# Side-chain replacements in a minibinder against bacterial maleamate amidohydrolase

The binder covered a patch of bacterial maleamate amidohydrolase built around an alanine-rich helix face. Charged side chains bordered this face, and a histidine and a glycine-rich loop lay alongside it. The binder itself was a largely helical chain of 78 residues.

Target sequence: MKSSDVYQEKGFNKSFSLSAPFGLLLVDFCGAFVHGDALGGGNIAAAAARSVDLLRYARERCWPVAHAKIIFAMDKSDANVWAEKIPLLLTLTESNPEADFIRELQPAPDEFVVQKNVASAFWEGTLTGWLRYKHHVKTVVIAGCTTSGCVRASAVDAVSYGFRTVVITDCVGDRSIAAHEASLSDLKAKYSETLSISEFMSMTEATT

Starting binder sequence: MSRREEELLEEDEEVLRRAVRMFLEVARRNPRYISRRRARELYEMPSGEWEAYGFRRPRRRVREELEEAVEELLEILR

Co-folded model of the target and the binder:
């Protein structure tokens, strides 16, 4: 029995309505994760490629869009326990072109950029205020990488701050397909709605 | 195959084409940013592992197109 079947049997997987206003959060689609050897892999590139359509969809509807990327200081003054666990993260600095967003997913001038040295895009920053108080967002739409890492951490934090969340299942990716699938199962069971891009677009078109 | 199923398949196929084009563009600009291993993963997706990556199986003509594009990518990365 797959973990999603156990969750259903135990009364998890309940749904909540997805309420406008919507905001889009793209997590960590930088060159190093999308096409780099050391930090990339799995279905991340496919998720980034499909997220181009999601980003266009959000922009056409004038939704607020936020983009998160990992940046450590060049002098490593902000290295932390996470960097001890994953020293490769310290290569992600402002001087490394591969730490920047891929060309196809560059922020527009009015879109929000989160620079972080932790997994969650919501940690100790201004993203929550920008979404909630500036833009009155009720539902955060999440795409990015990795499904088990920064995506999951950001989705959990968004829920903890009282946002409804939807993770777009074919716009998130991970180096391990097993980790990707397990994380989507956990997210669906406990924290988020989970919809493919086509299911999401159909739902939001019907309600607008 | 229904029209809806065909439309979803075409969407998947275009995403796969876009992924390969993204890698080609980076490789042409600066091949040091892409490894042959990452390029081969794109080849392996068209070759057989689509469902594990969340794709419907591309039609044969599209699979051949993608394989040719990945071979071009691997040549650039030599």
């Amino acid at each position: 029995m797959k973990s999603s079947d156990v969750y259903q049997e135990k009364g998890f997987n309940k749904s909540f309505s997805l309420s406008a206003p919507f905001g889009l959060l793209l997590v960590d689609f930088c060159g190093a994760f999308v096409h780099g050897d050391a930090l990339g892999g799995g279905n991340i590139a496919a998720a980034a490629a499909r997220s181009v359509d999601l980003l266009r969809y959000a922009r056409e509807r004038c939704w607020p869009v936020a983009h998160a990327k990992i940046i450590f200081a060049m002098d490593k003054s902000d290295a932390n326990v996470w960097a001890e666990k994953i020293p490769l993260l310290l290569t992600l600095t402002e001087s490394n072109p591969e730490a920047d967003f891929i060309r196809e997913l560059q922020p527009a001038p009015d879109e929000f950029v989160v620079q972080k040295n932790v997994a969650s895009a919501f940690w100790e920053g201004t993203l929550t205020g920008w979404l909630r108080y500036k833009h009155h967002v009720k539902t955060v739409v999440i795409a990015g990488c990795t499904t088990s890492g920064c995506v999951r951490a950001s989705a959990v934090d968004a829920v903890s701050y009282g946002f409804r969340t939807v993770v777009i299942t074919d716009c998130v990716g991970d180096r391990s397909i097993a980790a990707h699938e397990a994380s989507l199962s956990d997210l669906k069971a406990k924290y988020s709605e989970t919809l493919s891009i086509s299911e999401f677009m159909s739902m939001t078109e019907a309600t607008t | 195959m229904s029209r809806r199923e065909e439309e979803l398949l075409e969407e998947d196929e275009e995403v796969l084409r876009r992924a390969v084009r993204m890698f080609l563009e980076v490789a042409r600009r600066n091949p040091r940013y892409i490894s042959r291993r990452r390029a081969r993963e794109l080849y392996e997706m068209p070759s057989g592992e689509w469902e594990a990556y969340g794709f419907r199986r591309p039609r044969r003509r599209v699979r051949e197109e993608l394989e040719e594009a990945v071979e071009e990518l691997l040549e650039i990365l030599r």

All structures and outcomes described here were computed predictions, not laboratory measurements. Each mutant was made from, and compared with, the best design up to that point, called the parent. Replacements always refer to the binder.

## 1. M22I, E25D

With M22I and E25D in helix 1, the binder plausibly bound better in the prediction. Ile22 lay against target Ala49 and Glu104, as methionine had. Asp25 lost the salt bridge from Glu25 to target Arg103 and stayed near the like-charged Glu104. These contacts did not explain the gain. Both replacements were carried forward.

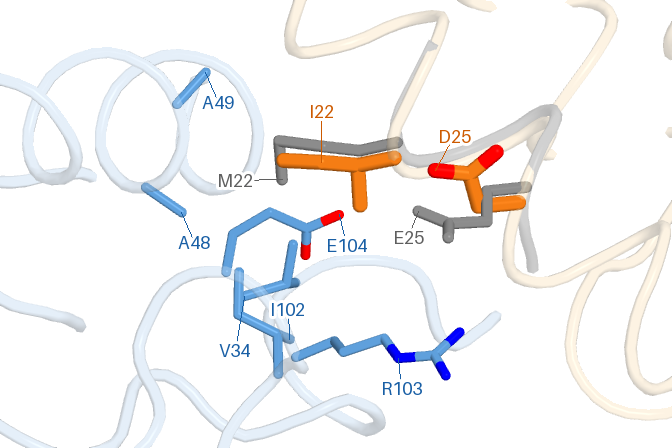
M22I and E25D, with old side chains in gray, new ones in orange, and target Val34, Ala48, Ala49, Ile102, Arg103 and Glu104 in blue. In every panel, a dashed line is a polar contact in that particular model; the description keeps to bonds found in a majority of the models.

## 2. D12N, R38N

The D12N, R38N mutant was expected to bind far less avidly than the parent. Asp12 in helix 1 had paired with target Arg50, while Arg38 in helix 2 had hydrogen-bonded to the backbone of target Val34 and Gly36. The mutant could not be placed reliably, perhaps because asparagine lacks both aspartate's charge and arginine's reach. The parent was retained.

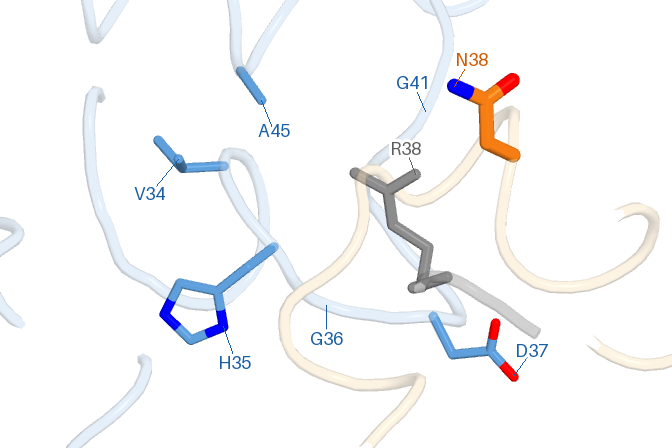
R38N, overlaid on the parent's pose, near target Val34, His35, Gly36 and Asp37.

## 3. D12E, V15L, I22A, Y33E

For the D12E, V15L, I22A, Y33E mutant, predicted binding deteriorated sharply, and it was discarded. In the parent, Asp12, Val15 and Ile22 had together covered target Ala49, Arg50 and Glu104, and loop residue Tyr33 had rested on target Glu98. No dependable complex emerged. Reduced packing at position 22 or repulsion from Glu33 may have contributed.

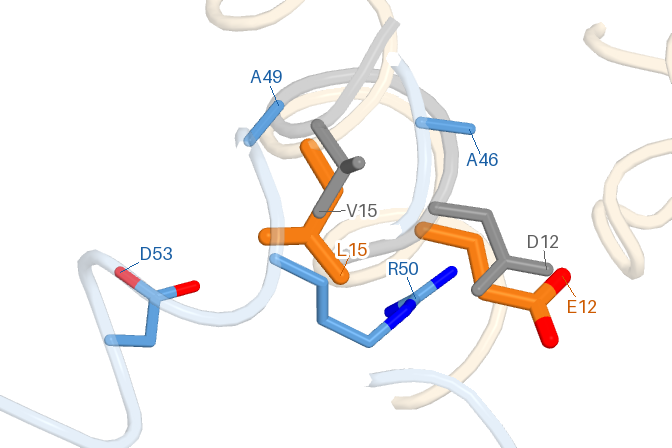
V15L and D12E, overlaid on the parent's pose, near target Ala46, Ala49, Arg50 and Asp53.

## 4. R18N, F23H, R37K, A52G

Modelled with the target, the R18N, F23H, R37K, A52G mutant seemed a much weaker binder and was dropped. Arg18 and Phe23 in helix 1 had supplied, respectively, a salt bridge to target Asp53 and packing against target His35 and Ala45. Arg37 in helix 2 had paired with target Asp37, and Ala52 in helix 3 had grazed target Ile177. The mutant's placement was uncertain, but the smaller polar residues at 18 and 23 were reasonable suspects.

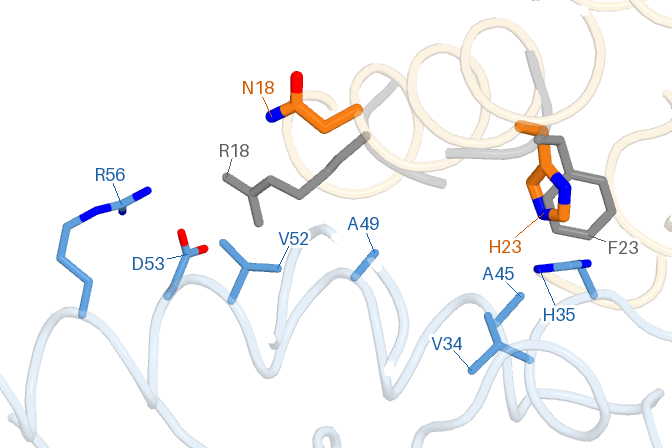
R18N and F23H, overlaid on the parent's pose, near target His35, Ala45, Ala49, Val52 and Asp53.

## 5. F23L, R38A

Between the F23L, R38A mutant and the parent, the computed advantage lay heavily with the parent, which was kept. The replacements removed both the aromatic ring beside target His35 and the side chain that bonded to the nearby target backbone. No credible binding mode was found, and either loss could have been responsible.

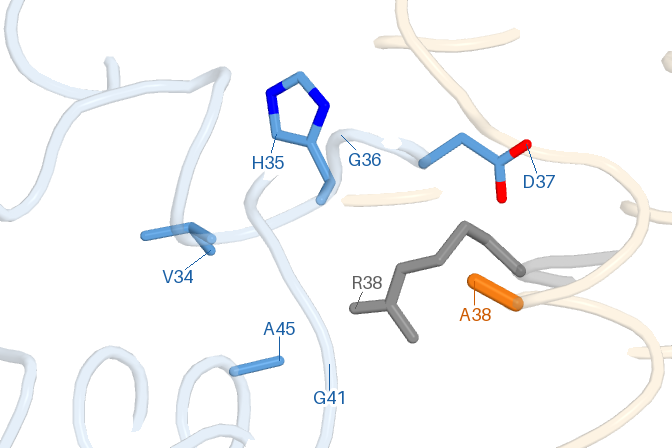
R38A, overlaid on the parent's pose, near target Val34, His35, Gly36 and Asp37.

## 6. P46V, F55A

With P46V and F55A in place, the binder was predicted to bind better. Position 46 in helix 2 made no lasting target contact before or after. Loop residue Phe55 had lain on target Ala46, whereas Ala55 only brushed target Arg50. Binder Tyr53 gained a hydrogen bond to the backbone of target Gly42, suggesting an indirect benefit through local rearrangement. This mutant became the parent.

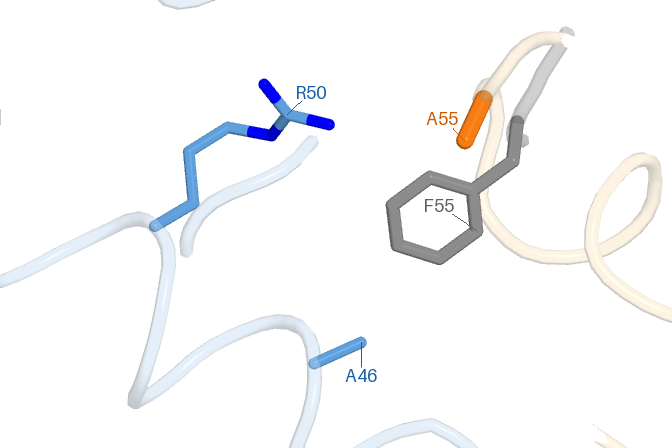
F55A beside target Ala46 and Arg50.

## 7. A19M, I22Y

The A19M, I22Y mutant was expected to bind about as well as the parent. In helix 1, Ala19 had scarcely reached the target, whereas Met19 packed against target Ala45 and Ala46. Tyr22 left target Ala49, kept Glu104, reached Val34 and Ile102, and hydrogen-bonded to His35. Binder Tyr53 lost its bond to the target backbone, possibly offsetting these additions. Neither replacement was kept.

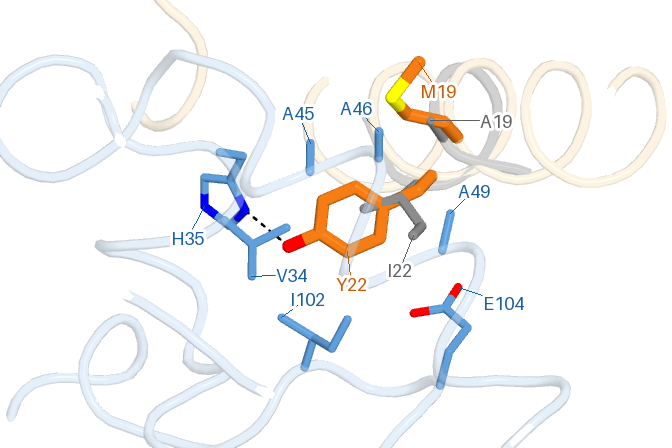
I22Y and A19M among target Val34, His35, Ala45, Ala46, Ile102 and Glu104.

## 8. V15K, I22H

For the V15K, I22H mutant, computed binding fell steeply, so the parent stayed. Val15 and Ile22 had both covered target Ala49, whose methyl group suits nonpolar neighbours. Lys15 would also bring positive charge toward target Arg50. These explanations remained conjecture, because the complex could not be modelled with confidence.

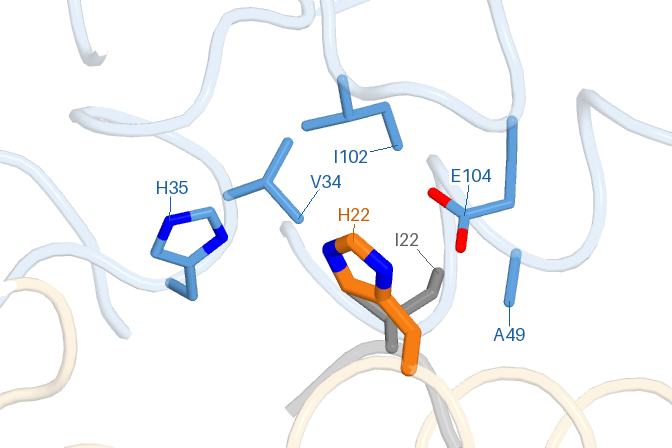
I22H, overlaid on the parent's pose, near target Val34, His35, Ala49, Ile102 and Glu104.

## 9. R18Y, E41L

The modelled R18Y, E41L mutant appeared a far weaker binder and was set aside. Glu41 in helix 2 had only skimmed target Gly41. Arg18, by contrast, had packed against target Ala49 and Val52, hydrogen-bonded to the Ala49 backbone and paired with Asp53. Its loss was the likelier cause, although no reliable pose was available to check this.

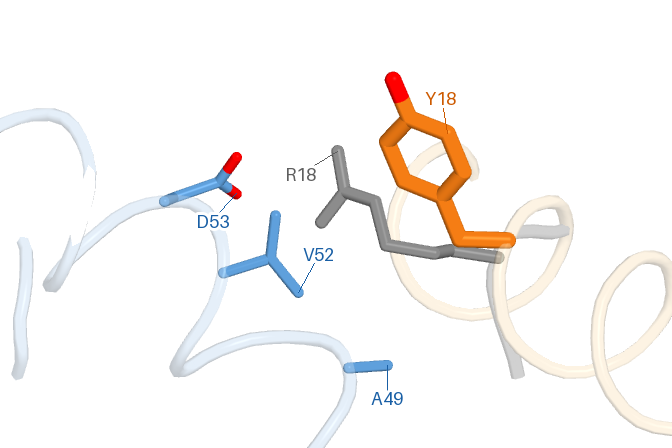
R18Y, overlaid on the parent's pose, near target Ala49, Val52 and Asp53.

## 10. L8Y, R18F, R29E, S35K

Against the L8Y, R18F, R29E, S35K mutant, the parent held a large predicted advantage and was retained. In helix 1, Tyr8 met target Ser198 more fully than leucine had, and Glu29 turned a like-charge approach to target Arg103 into a salt bridge. However, Phe18 preserved arginine's packing without its polar bonds, and loop residue Lys35 lost serine's hydrogen bond to target Asp37. The losses apparently outweighed the gains.

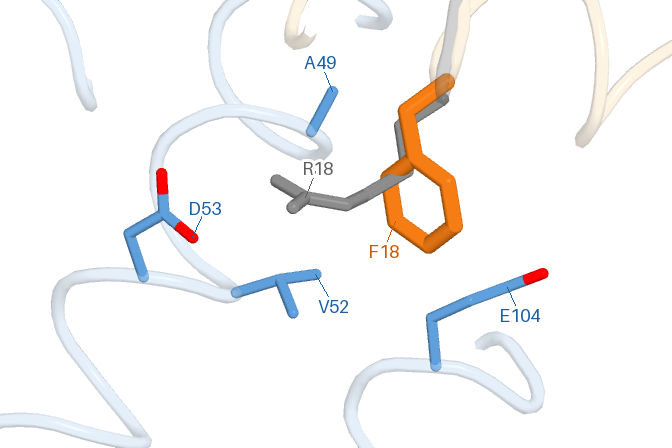
R18F beside target Ala49, Val52, Asp53 and Glu104.

## 11. V26A, Y33A, A52K, A55F

With V26A, Y33A, A52K and A55F, the modelled binder plausibly bound better. Ala26 in helix 1 and Ala33 in the loop still touched target His35 and Glu98, respectively, so bulk seemed unnecessary there. Lys52 maintained the packing against target Ile177. The restored Phe55 returned to target Ala46, while binder Tyr53 lost its bond to target Gly42. No single replacement could be credited, and all four were carried forward.

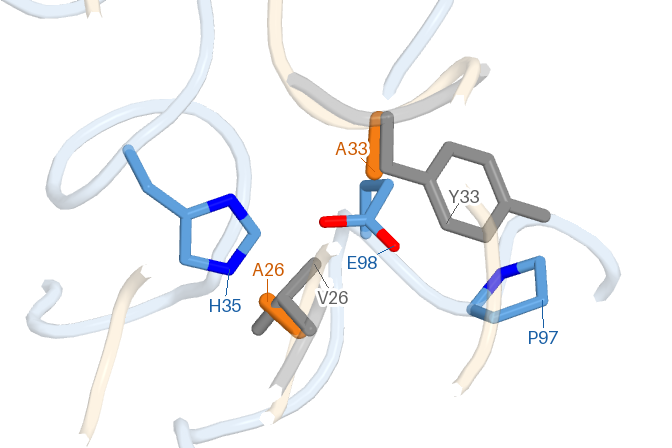
Y33A and V26A beside target His35, Pro97 and Glu98.

## 12. A19L, R29L

The A19L, R29L mutant was expected to bind less avidly than the parent and was not kept. Leu19 made fuller contact than alanine, covering target Ala45, Ala46 and Ala49. Leu29 gave up contact with target Arg103, which now paired with binder Asp25. Elsewhere, binder Ser35 lost its hydrogen bond to target Asp37 and binder Lys52 left target Ile177, suggesting an unfavorable shift in seating.

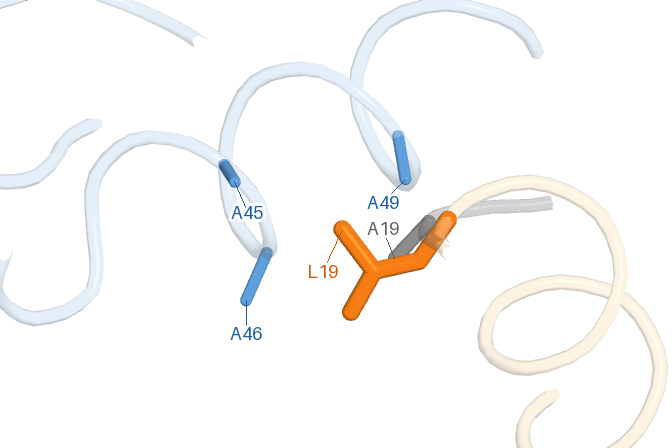
A19L beside target Ala45, Ala46 and Ala49.

## 13. A19V, I22R, I34T, S35N

For the A19V, I22R, I34T, S35N mutant, binding was predicted to deteriorate greatly, and the parent stood. Ala19 and Ile22 had faced the target's alanine patch, while loop residues Ile34 and Ser35 had engaged target His35 and Asp37. The mutant had no well-defined pose. Added polarity at 22 and 34, or altered hydrogen-bond geometry at 35, might have been to blame.

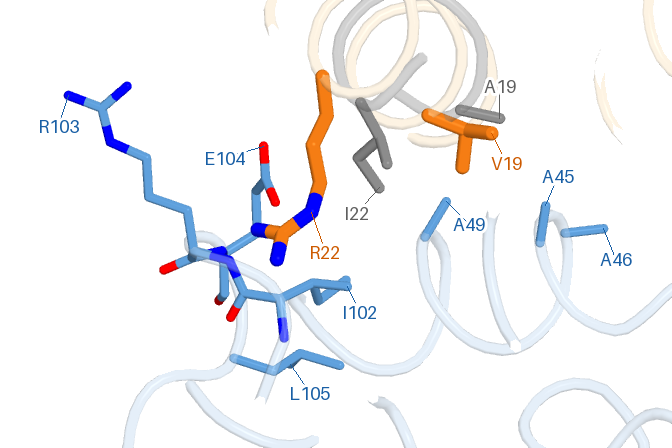
I22R and A19V, overlaid on the parent's pose, near target Ala45, Ala46, Ala49, Arg103 and Glu104.

## 14. F23N, A33K

In the modelled complex, the F23N, A33K mutant seemed a much weaker binder and was rejected. Lys33 added a salt bridge to target Glu98. Asn23, however, made only glancing contact with target Val34, His35 and Ala45, and binder Arg38 lost its hydrogen bonds to the target backbone. The phenyl ring may therefore have both filled this site and steadied its neighbours.

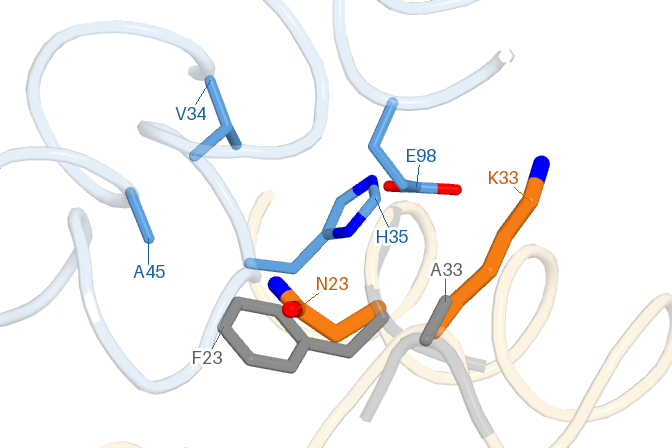
A33K and F23N with target Val34, His35, Ala45 and Glu98.

## 15. I22W, F23Y

Comparing the I22W, F23Y mutant with the parent gave the computed advantage to the parent, which remained in place. Trp22 extended isoleucine's footprint to target Val34, Ala48, Val52 and Ile102, and hydrogen-bonded to Glu104. Tyr23 kept the ring's packing and bonded to the backbone of target Val34, while binder Arg38 lost its own bond there. Competition for that backbone was one possible cause, and crowding by tryptophan another.

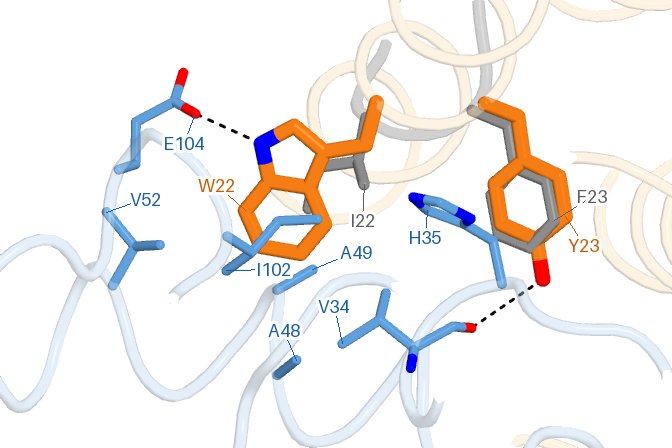
I22W and F23Y among target Val34, His35, Ala48, Ala49, Val52, Ile102 and Glu104.

## 16. V15M, A19I, R37E, Y53D

With V15M, A19I, R37E and Y53D, the binder was predicted to bind far worse, and none was adopted. Met15 kept valine's contacts, and Ile19 lay on target Ala45 and Ala46. Glu37 lost arginine's salt bridge to target Asp37, which would tend to repel it, and Asp53 in binder helix 3 lost tyrosine's packing against target Gly42 and Asn43. Binder Asp12, Ser35 and Lys52 also lost interactions, consistent with wider loosening.

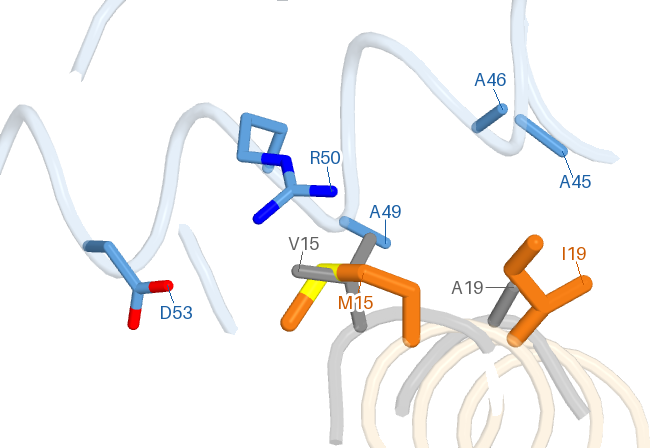
V15M and A19I beside target Ala45, Ala46, Ala49, Arg50 and Asp53.

## 17. L8W, R18E

The L8W, R18E mutant was expected to bind much less avidly than the parent and was discarded. Trp8 lost leucine's marginal contact with target Ser198. Glu18 still touched target Ala49, but forfeited the backbone hydrogen bond and the salt bridge to target Asp53, and sat near target Glu104. Charge reversal in these acidic surroundings was the more probable cause.

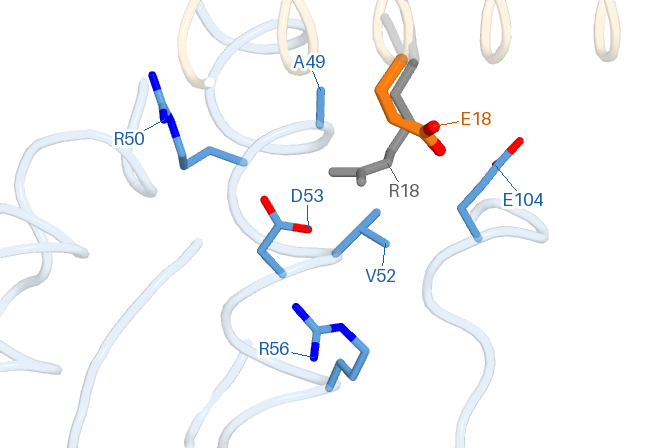
R18E near target Ala49, Val52, Asp53, Arg56 and Glu104.

## The resulting design and the target's preferences

Mutant 11 was the best design overall, with a confidently modelled interface and far better predicted binding than the start. It carried M22I, E25D, V26A, Y33A, P46V and A52K, position 55 having reverted to phenylalanine.

Final binder sequence: MSRREEELLEEDEEVLRRAVRIFLDAARRNPRAISRRRARELYEMVSGEWEKYGFRRPRRRVREELEEAVEELLEILR

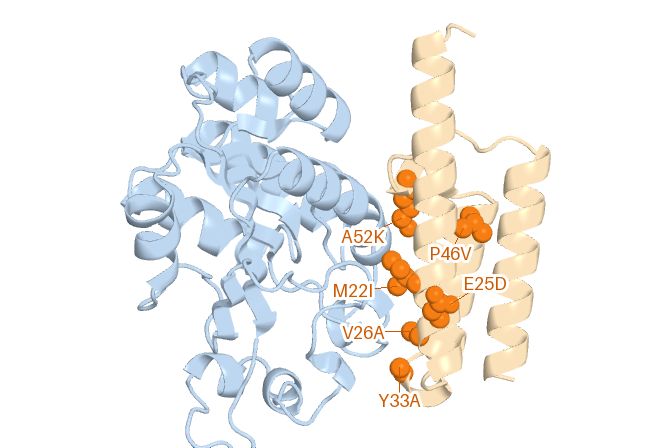
The final complex, with the target in pale blue, the binder in pale orange and side chains differing from the start as orange spheres.

Because every mutant combined replacements, preferences at single positions were inferences. Along helix 1, the predictions favored medium-sized nonpolar residues, Val15 and Ile22, over target Ala49, and Phe23 against target His35 and Ala45. Complementary charges bordered this packing, with binder Asp12 meeting target Arg50 and binder Arg18 meeting target Asp53. Around the target's glycine-rich loop, the predictions favored binder Ser35 and Arg37 as partners for target Asp37, a long hydrogen-bond donor at position 38, and an aromatic ring at 53. Alanine sufficed at binder positions 26 and 33.

The predictions disfavored every mutant that replaced Arg18, Phe23 or Arg38, as well as those with alanine, histidine or arginine at position 22. Mutants with more bulk at 19 or 22 showed no predicted gain, and new salt bridges at the rim did not make up for lost central contacts.